# Mutating an antibody Fv against the YrkC cupin domain

The starting design is an antibody Fv of 227 residues, and it has no reliably predicted position on its target, the cupin type-2 domain of the uncharacterized *Bacillus subtilis* protein YrkC. All structures and binding outcomes here are computer predictions, not measurements.

Target sequence: LMSLGIGEDIGLEIHPNVDQFLRIEQGRGIVKMGKSKDHLNFQRNVYDDSAIVVPAGTWHNVINTGNTPLKLYSIY

Starting design: VH: QITLKESGPTLVKPTQTLTLTCTVSGFSLTSNAVNWIRQPPGKALEWLGVISDDGSTGYNAAFMSRLTITKDNSKNQVVLTMNNMDPVDTATYYCARNGDSSRYNSFDYWGQGTLVTVSS VL: DIQMTQSPSSLSASVGDRVTITCKASQDIVLFLAWYQQKPGKAPKLLIYDASNRHTGVPDRFSGSGYGTDFTFTISSLQPEDIATYFCQQAFIAYSTFGQGTKLEIK

Structure prediction before any mutation:
């Protein structure tokens, strides 16, 4: 269970061998995903109760775009 | 009817502390964030900071060392405190609320603004 | 900081003209761009949010478009009451930044 402050992000990540599930508990953010760390061409708004699947081998980041802490958790 | 109104001194001497109060009506401070934004005469708007519905704050890095935003939910008041005022801080100061949902970081209602002059 | 650059800085047009103002962001802000109208001595009014959505009560002659870093605001048929300064604002993160403004006059 994670809490991101205003304007913070989880940081660019990749999990080569496992899919990742992300659930937004509270707040507003944006998820970015892509096949290379230099080209995150998939970008989507996320809100309360949003669910995101990050396929194995996909670079991703989540950025808090709201004015409150973004609370989320992940499952692998 | 949603309203915001800024009040406080209109003239401040250099080095003094500015305190402005934003009084809101028609919405709860527990449901919407309120921002402080200023506009120097003839210049662009400059965001100062936000206080969220849960009391979390965020500040413009350029002002972070001398800026504090607080609120009293029961009095419908948001307070801006800015230390060590300088003539370059002369501006119209606005409070504005964040919009709901997809207008979240947009400002859908603004106070009329109050001009604060910093002069010897 | 995400810098917002507007052009032109001023603009003169006739009633009935199509007016276009552009705004560039220093980094990708997706579609999170707002446009405001500010008349002399008044607070800004929100016109457009999420690059292209009109705020409640905004006439349909005002429109916006764009994605990423390049955004456009259009008044399809200029009216006398549209004399104002127009600002863009990145609404991507809470640390908001504004364009320097475009002053619109009637010739």
């Amino acid at each position: 269970l994670m809490s991101l402050g205003i304007g913070e992000d989880i940081g660019l990540e990749i999990h080569p061998n496992v899919d990742q599930f992300l659930r937004i508990e509270q707040g507003r953010g944006i998820v970015k995903m892509g096949k290379s760390k230099d080209h995150l061409n998939f970008q989507r708004n996320v809100y309360d109760d949003s669910a995101i699947v990050v396929p194995a081998g996909t670079w991703h980041n989540v950025i808090n775009t709201g004015n409150t802490p973004l609370k989320l958790y992940s499952i692998y | 009817q949603i309203t915001l109104k800024e009040s406080g001194p209109t003239l401040v001497k250099p080095t003094q502390t500015l305190t402005l109060t934003c009084t809101v009506s028609g919405f709860s401070l527990t449901s919407n964030a309120v921002n402080w934004i200023r506009q120097p005469p003839g210049k662009a708007l400059e965001w100062l900071g936000v206080i969220s519905d849960d009391g979390s704050t965020g500040y413009n890095a350029a002002f972070m060392s001398r800026l504090t935003i607080t609120k009293d939910n029961s009095k419908n008041q948001v307070v801006l405190t800015m230390n060590n005022m300088d003539p370059v801080d002369t501006a119209t100061y606005y409070c504005a609320r964040n919009g709901d949902s997809s207008r979240y970081n947009s400002f859908d209602y603004w106070g009329q603004g109050t001009l604060v002059t910093v002069s010897s | 900081d995400i810098q917002m650059t507007q052009s032109p800085s001023s603009l003169s047009a006739s009633v009935g003209d199509r007016v276009t103002i552009t705004c560039k962001a220093s980094q990708d802000i997706v579609l999170f761009l707002a446009w405001y109208q500010q008349k002399p001595g008044k607070a800004p009014k929100l016109l457009i949010y999420d690059a292209s959505n009109r705020h409640t009560g905004v006439p349909d002659r005002f429109s916006g478009s764009g994605y990423g870093t390049d955004f456009t605001f259009t008044i399809s048929s200029l009216q006398p009451e549209d004399i104002a300064t127009y600002f863009c604002q990145q609404a991507f993160i809470a640390y908001s930044t504004f364009g320097q403004g475009t002053k619109l006059e009637i010739k």

Residues are numbered sequentially along each chain, not by an antibody convention. Each step mutates the current lead, the best design so far.

## Step 1. Light-chain position 92

Light-chain Phe92 in CDR-L3 changes to Leu. The predicted effect is neutral for binding, and the starting design remains the current lead. Neither version docks reliably, so no contacts explain the result.

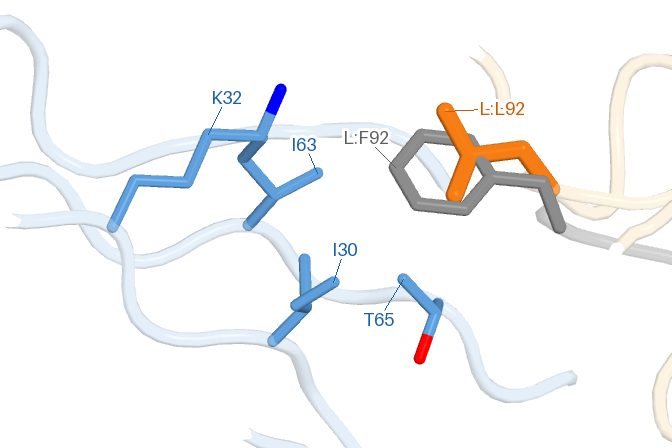
Light-chain Phe92 to Leu, with the old side chain gray, the new one orange, and target Ile30, Lys32, Ile63 and Thr65 blue. The close-ups each come from a single predicted structure, whose polar contacts are dashed; only those that persist from model to model count as bonds in the text.

## Step 2. CDR-H3, CDR-L1 and CDR-L3

The mutations are heavy-chain Asn98 to Gln and Tyr104 to Ser, with light-chain Phe32 to Leu and Ile93 to Ala. As modelled, they probably render the binder less sticky toward the target, and none is kept. Three side chains shrink, but without a settled pose the cause is unknown.

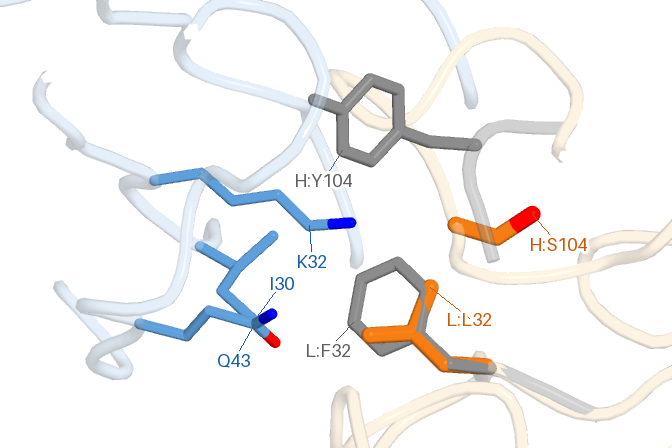
Heavy-chain Tyr104 to Ser and light-chain Phe32 to Leu, with target Ile30, Lys32 and Gln43, the old binder overlaid on the new pose.

## Step 3. CDR-H2, CDR-H3 and CDR-L3

Change heavy-chain Asp53 to Tyr and Tyr104 to Gln, plus light-chain Ala91 to Tyr and Ile93 to Gln, and the design is predicted to bind much like the current lead. Its placement remains uncertain, and the lead stands.

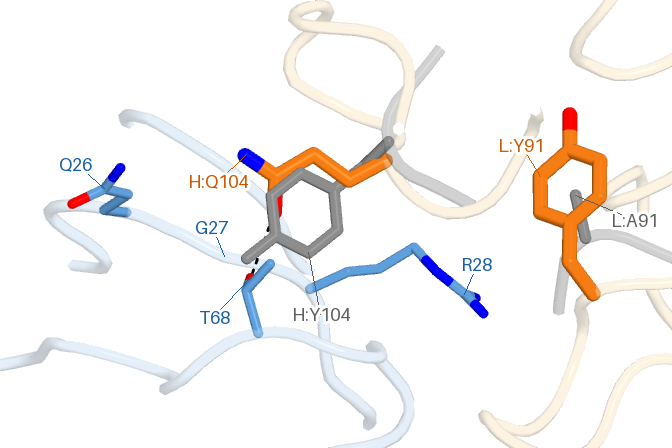
Heavy-chain Tyr104 to Gln and light-chain Ala91 to Tyr, with target Gln26, Arg28 and Thr68, the old binder overlaid on the new pose.

## Step 4. Heavy-chain position 33

Heavy-chain Ala33 to Thr adds a hydroxyl and a methyl group in CDR-H1. This variant is dropped, as its predicted binding is probably worse. There are no dependable contacts to say why.

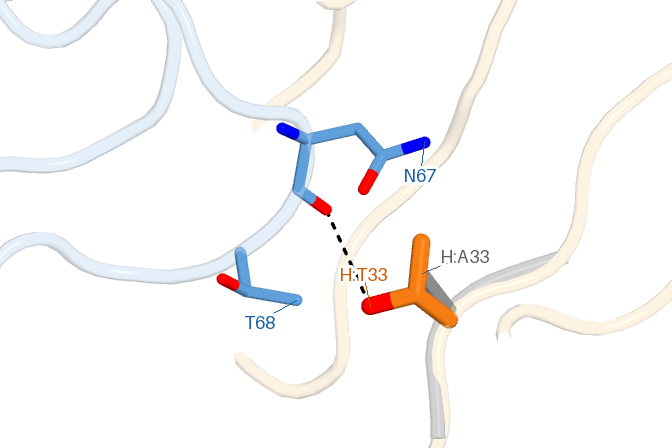
Heavy-chain Ala33 to Thr, with target Asn67 and Thr68, the old binder overlaid on the new pose.

## Step 5. CDR-H3 and CDR-L3

Heavy-chain Tyr104 to Ser and Asn105 to Lys accompany light-chain Ala91 to Tyr and Phe92 to Tyr. The combination appears to impair predicted binding, though with some doubt, and is discarded. Again no clear pose emerges.

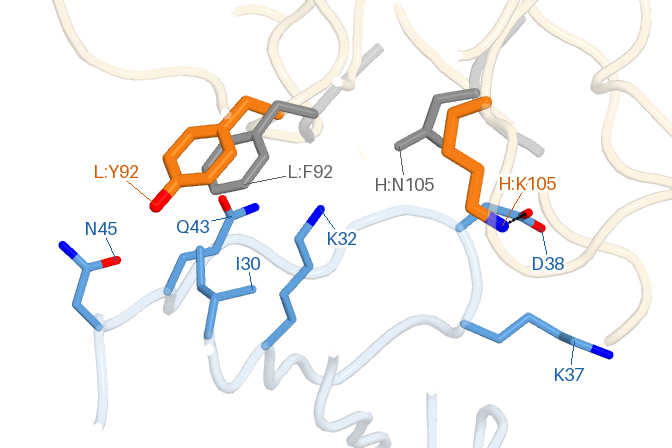
Light-chain Phe92 to Tyr and heavy-chain Asn105 to Lys, with target Ile30, Lys32, Gln43 and Asn45, the old binder overlaid on the new pose.

## Step 6. Heavy-chain position 98

Heavy-chain Asn98 to Asp gives CDR-H3 a negative charge with little change in shape. The computed effect is neutral for binding. Docking is still unresolved, and the lead is unchanged.

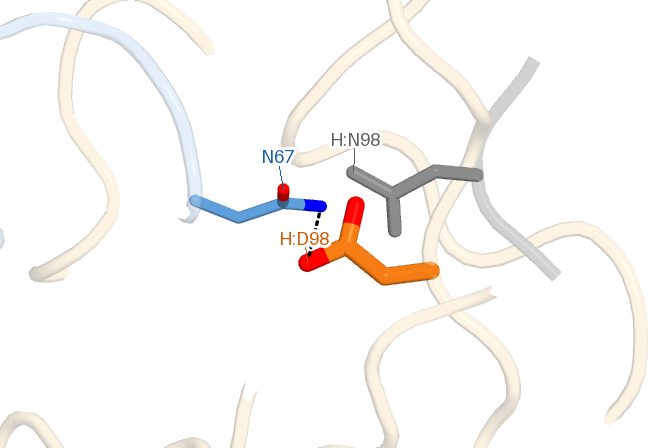
Heavy-chain Asn98 to Asp, with target Asn67.

## Step 7. Heavy-chain position 104

Heavy-chain Tyr104 to Ser now comes alone. It is predicted to make the binder stickier toward the target, and this variant becomes the current lead.

The Fv now adopts a definite pose, with the serine's backbone hydrogen-bonded to target Asn67. Since the bond does not use the hydroxyl, the benefit may come from removing a bulky ring and letting CDR-H3 settle. The accompanying mutations in steps 2 and 5 presumably masked that benefit.

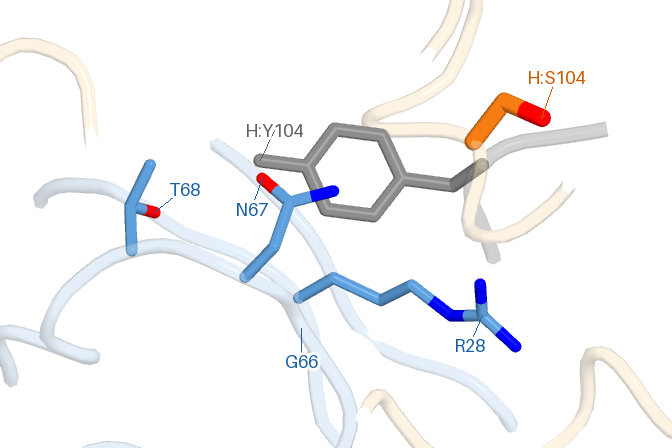
Heavy-chain Tyr104 to Ser, with target Arg28, Gly66, Asn67 and Thr68.

## Step 8. CDR-H2 and CDR-H3

The heavy-chain mutations are Asp53 to Val, Asp54 to Tyr, Ser102 to Trp and Arg103 to Lys. In the lead, Asp53 grazes target Thr68, Asp54 rests against target Pro69, and Ser102 has no stable partner. Arg103 lies against target Gly27 and Arg28 and forms a salt bridge with Asp48.

Swap these in and the result is a weaker predicted binder, which is not kept. The pose shifts: Tyr54 reaches target Gln26 and Asp48, and Trp102 covers target Asn45 and Tyr47. Val53 loses touch, however, and Lys103 makes only a backbone hydrogen bond to target Arg28. The new aromatic contacts may not repay the lost salt bridge and packing.

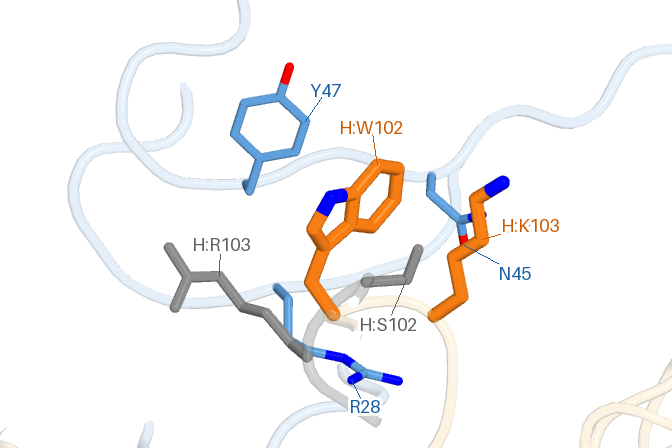
Heavy-chain Arg103 to Lys and Ser102 to Trp, with target Arg28, Asn45 and Tyr47, the old binder overlaid on the new pose.

## Step 9. CDR-H2, CDR-L1 and CDR-L3

Heavy-chain Asp54 to Gln joins light-chain Val30 to Asn, Phe92 to Tyr and Ala94 to His. Beforehand, Val30 brushes target Asn45, while Phe92 leans on target Ile30 and bonds through its backbone to Arg28. Light-chain Ala94 pairs backbones with target Thr65 and touches Asn67.

The variant brings no predicted gain or loss, so the lead stays. Gln54 adds hydrogen bonds to target Gln26 and Lys71, as does Tyr92 to target Gln43, while His94 moves its packing to target Ile6 and Gly66. The new bonds may merely replace those these polar groups would make with water.

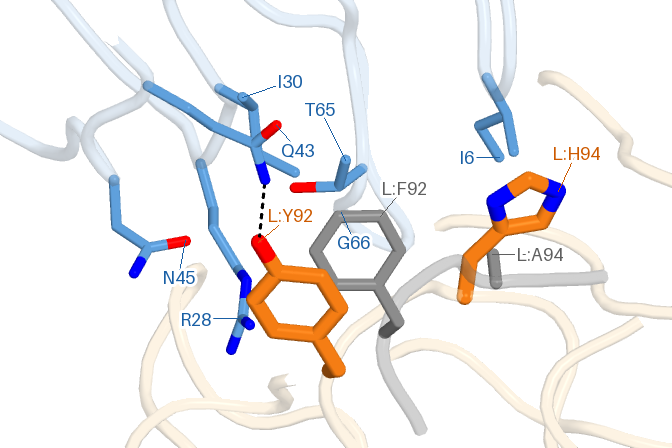
Light-chain Ala94 to His and Phe92 to Tyr, with target Ile6, Arg28, Ile30, Gln43 and Thr65.

## Step 10. Two loops on each chain

Heavy-chain Asp54 to Tyr and Asn105 to Gln come with light-chain Asp28 to His and Phe92 to Ser. In the lead, Asn105 hydrogen-bonds to target Asn67 and the Thr65 backbone, and light-chain Asp28 skims target Gln43.

The set appears to impair predicted binding severely and is discarded. No reliable pose survives. The longer Gln105 may misplace its amide, and Ser92 gives up a hydrophobic side chain beside target Ile30, but neither change is isolated.

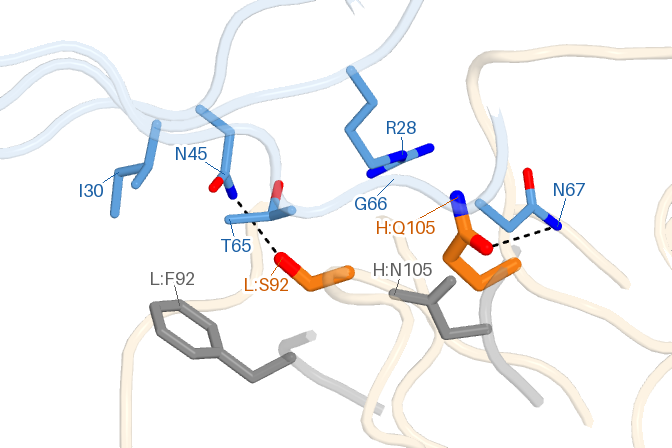
Heavy-chain Asn105 to Gln and light-chain Phe92 to Ser, with target Arg28, Ile30, Thr65 and Asn67.

## Step 11. CDR-H2, CDR-H3 and CDR-L1

The mutations are heavy-chain Asp53 to Tyr and Arg103 to Tyr, with light-chain Val30 to Asp and Phe32 to Leu. Of the outgoing residues, Arg103 holds the salt bridge to target Asp48, and Phe32 rests on target Arg28.

The predicted effect is favorable for binding, and all four enter the current lead. Tyr53 hydrogen-bonds to target Gln26 and presses against Thr68. Heavy-chain Tyr103 lies across target Gly27, Arg28, Asp48 and Thr68, hydrogen-bonding to Asp48 and the Gly27 backbone. Light-chain Asp30 bonds to target Asn45, while Leu32 makes only glancing contact. Tyrosine's broad ring and hydroxyl plausibly suit this polar surface, although the gain belongs to the whole set.

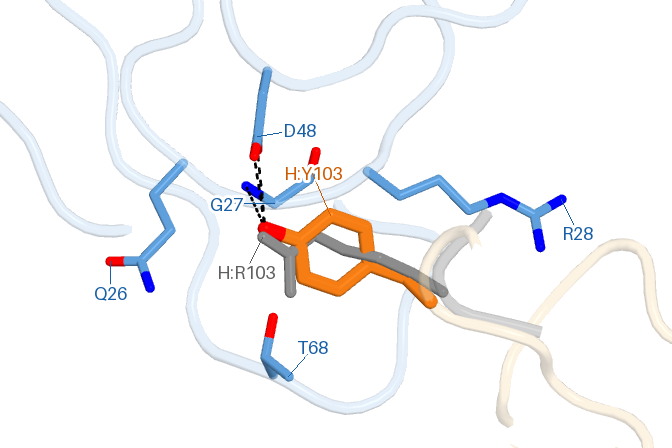
Heavy-chain Arg103 to Tyr, with target Gln26, Gly27, Arg28, Asp48 and Thr68.

## Step 12. Heavy-chain 98 and 99, light-chain 92 and 95

Heavy-chain Asn98 to Ile and Gly99 to Asp accompany light-chain Phe92 to Leu and Tyr95 to Leu. In the lead, Asn98 sits against target Asn67 and hydrogen-bonds to it. Gly99 and Tyr95 have no lasting target contacts.

These mutations render the modelled binder less sticky and are not kept. Leu92 preserves the contacts of Phe92, but Ile98 hardly reaches target Asn67, and heavy-chain Ala33 loses its packing there. Removing the amide that bonds to Asn67 is a likely cause.

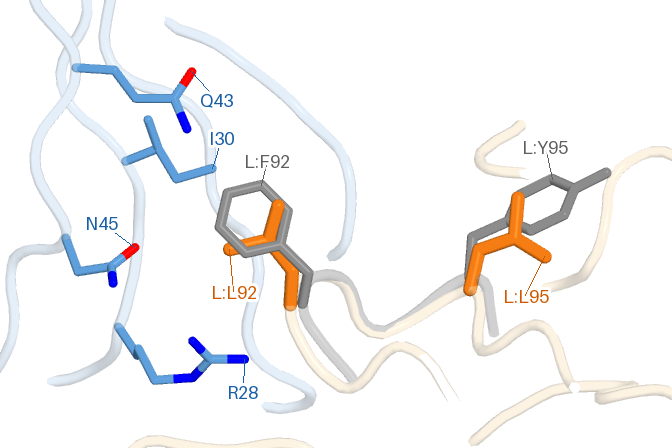
Light-chain Phe92 to Leu and Tyr95 to Leu, with target Arg28, Ile30, Gln43 and Asn45.

## Step 13. Heavy-chain 56 and 103, light-chain 32 and 94

Heavy-chain Ser56 to Lys and Tyr103 to Asn join light-chain Leu32 to Ile and Ala94 to Tyr. Ser56 and Leu32 touch the target only lightly, whereas Tyr103 packs broadly and Ala94 pairs with target Thr65.

With these swapped in, the binder ends up far weaker in prediction, so the lead stays. Asn103 offers only a backbone hydrogen bond to target Arg28. Tyr94 gains packing around target Ile6, but backbone bonds from heavy-chain Ser104 to target Asn67 and from light-chain Ala91 to target Arg28 disappear. Losing the ring at 103 may be costly, and bulk at 94 may displace its neighbors.

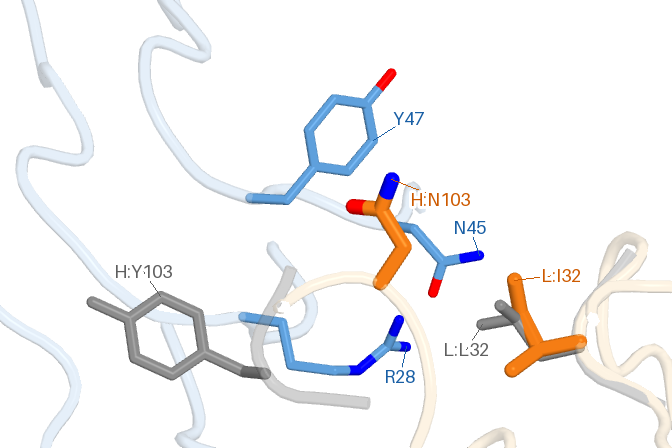
Heavy-chain Tyr103 to Asn and light-chain Leu32 to Ile, with target Arg28, Asn45 and Tyr47, the old binder overlaid on the new pose.

## Step 14. Heavy-chain 99 and CDR-L3

Heavy-chain Gly99 to Asp comes with light-chain Phe92 to Leu, Ile93 to Tyr and Tyr95 to Leu. The outgoing Ile93 rests on target Thr65.

This variant is kept, since it is predicted to bind slightly better. Tyr93 also rests on Thr65, while Leu92 retains its backbone bond but leaves target Ile30. Heavy-chain Tyr103 gains packing with target Tyr47 and loses its hydrogen bonds to Gly27 and Asp48. These contacts do not clearly explain the gain. Three mutations are shared with step 12, so the difference between those variants lies in keeping heavy-chain Asn98, adding light-chain Tyr93, or both.

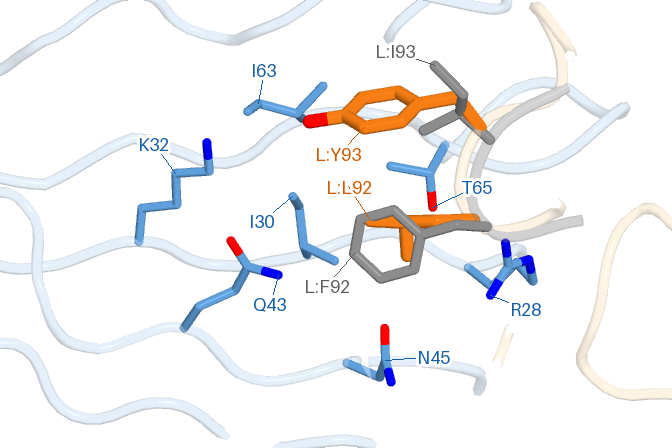
Light-chain Phe92 to Leu and Ile93 to Tyr, with target Arg28, Ile30, Ile63 and Thr65.

## The resulting design

The best design combines steps 7, 11 and 14. It is predicted to bind far better than the start, with moderate confidence in the modelled interface.

Final sequence: VH: QITLKESGPTLVKPTQTLTLTCTVSGFSLTSNAVNWIRQPPGKALEWLGVISYDGSTGYNAAFMSRLTITKDNSKNQVVLTMNNMDPVDTATYYCARNDDSSYSNSFDYWGQGTLVTVSS VL: DIQMTQSPSSLSASVGDRVTITCKASQDIDLLLAWYQQKPGKAPKLLIYDASNRHTGVPDRFSGSGYGTDFTFTISSLQPEDIATYFCQQALYALSTFGQGTKLEIK

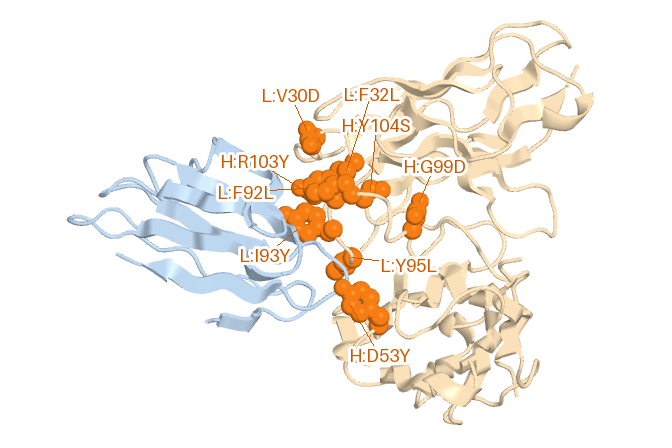
The final complex, with the target pale blue, the binder pale orange, and side chains that differ from the start as orange spheres.

## What this target wants from a binder

Along the target loop from Thr65 to Pro69, the predictions favor small residues and short amides. Heavy-chain Asn98 bonds to target Asn67, and heavy-chain Asn105 and light-chain Ala94 bond to the target Thr65 backbone. Heavy-chain Ala33 and CDR-H2, including Tyr53, supply packing. Ser in place of Tyr at heavy-chain 104 is the only predicted gain traced to a single mutation.

On the target strands, the predictions favor an aromatic ring at heavy-chain 103, against target Asn45 and Tyr47, and a hydrogen-bond acceptor such as Asp at light-chain 30. Target Arg28 is held by the backbones of heavy-chain 103 and light-chain 92, which may explain why the latter accommodates Phe, Tyr or Leu.

The predictions argue against Lys or Asn at heavy-chain 103, Ile at 98, Tyr at 54 and longer side chains at 105, though each occurs only alongside other mutations. Thr at heavy-chain 33 is probably unfavorable too. Extra hydrogen bonds alone do not ensure better predicted binding, and the favored designs add packing while preserving the bonds to target Thr65 and Asn67.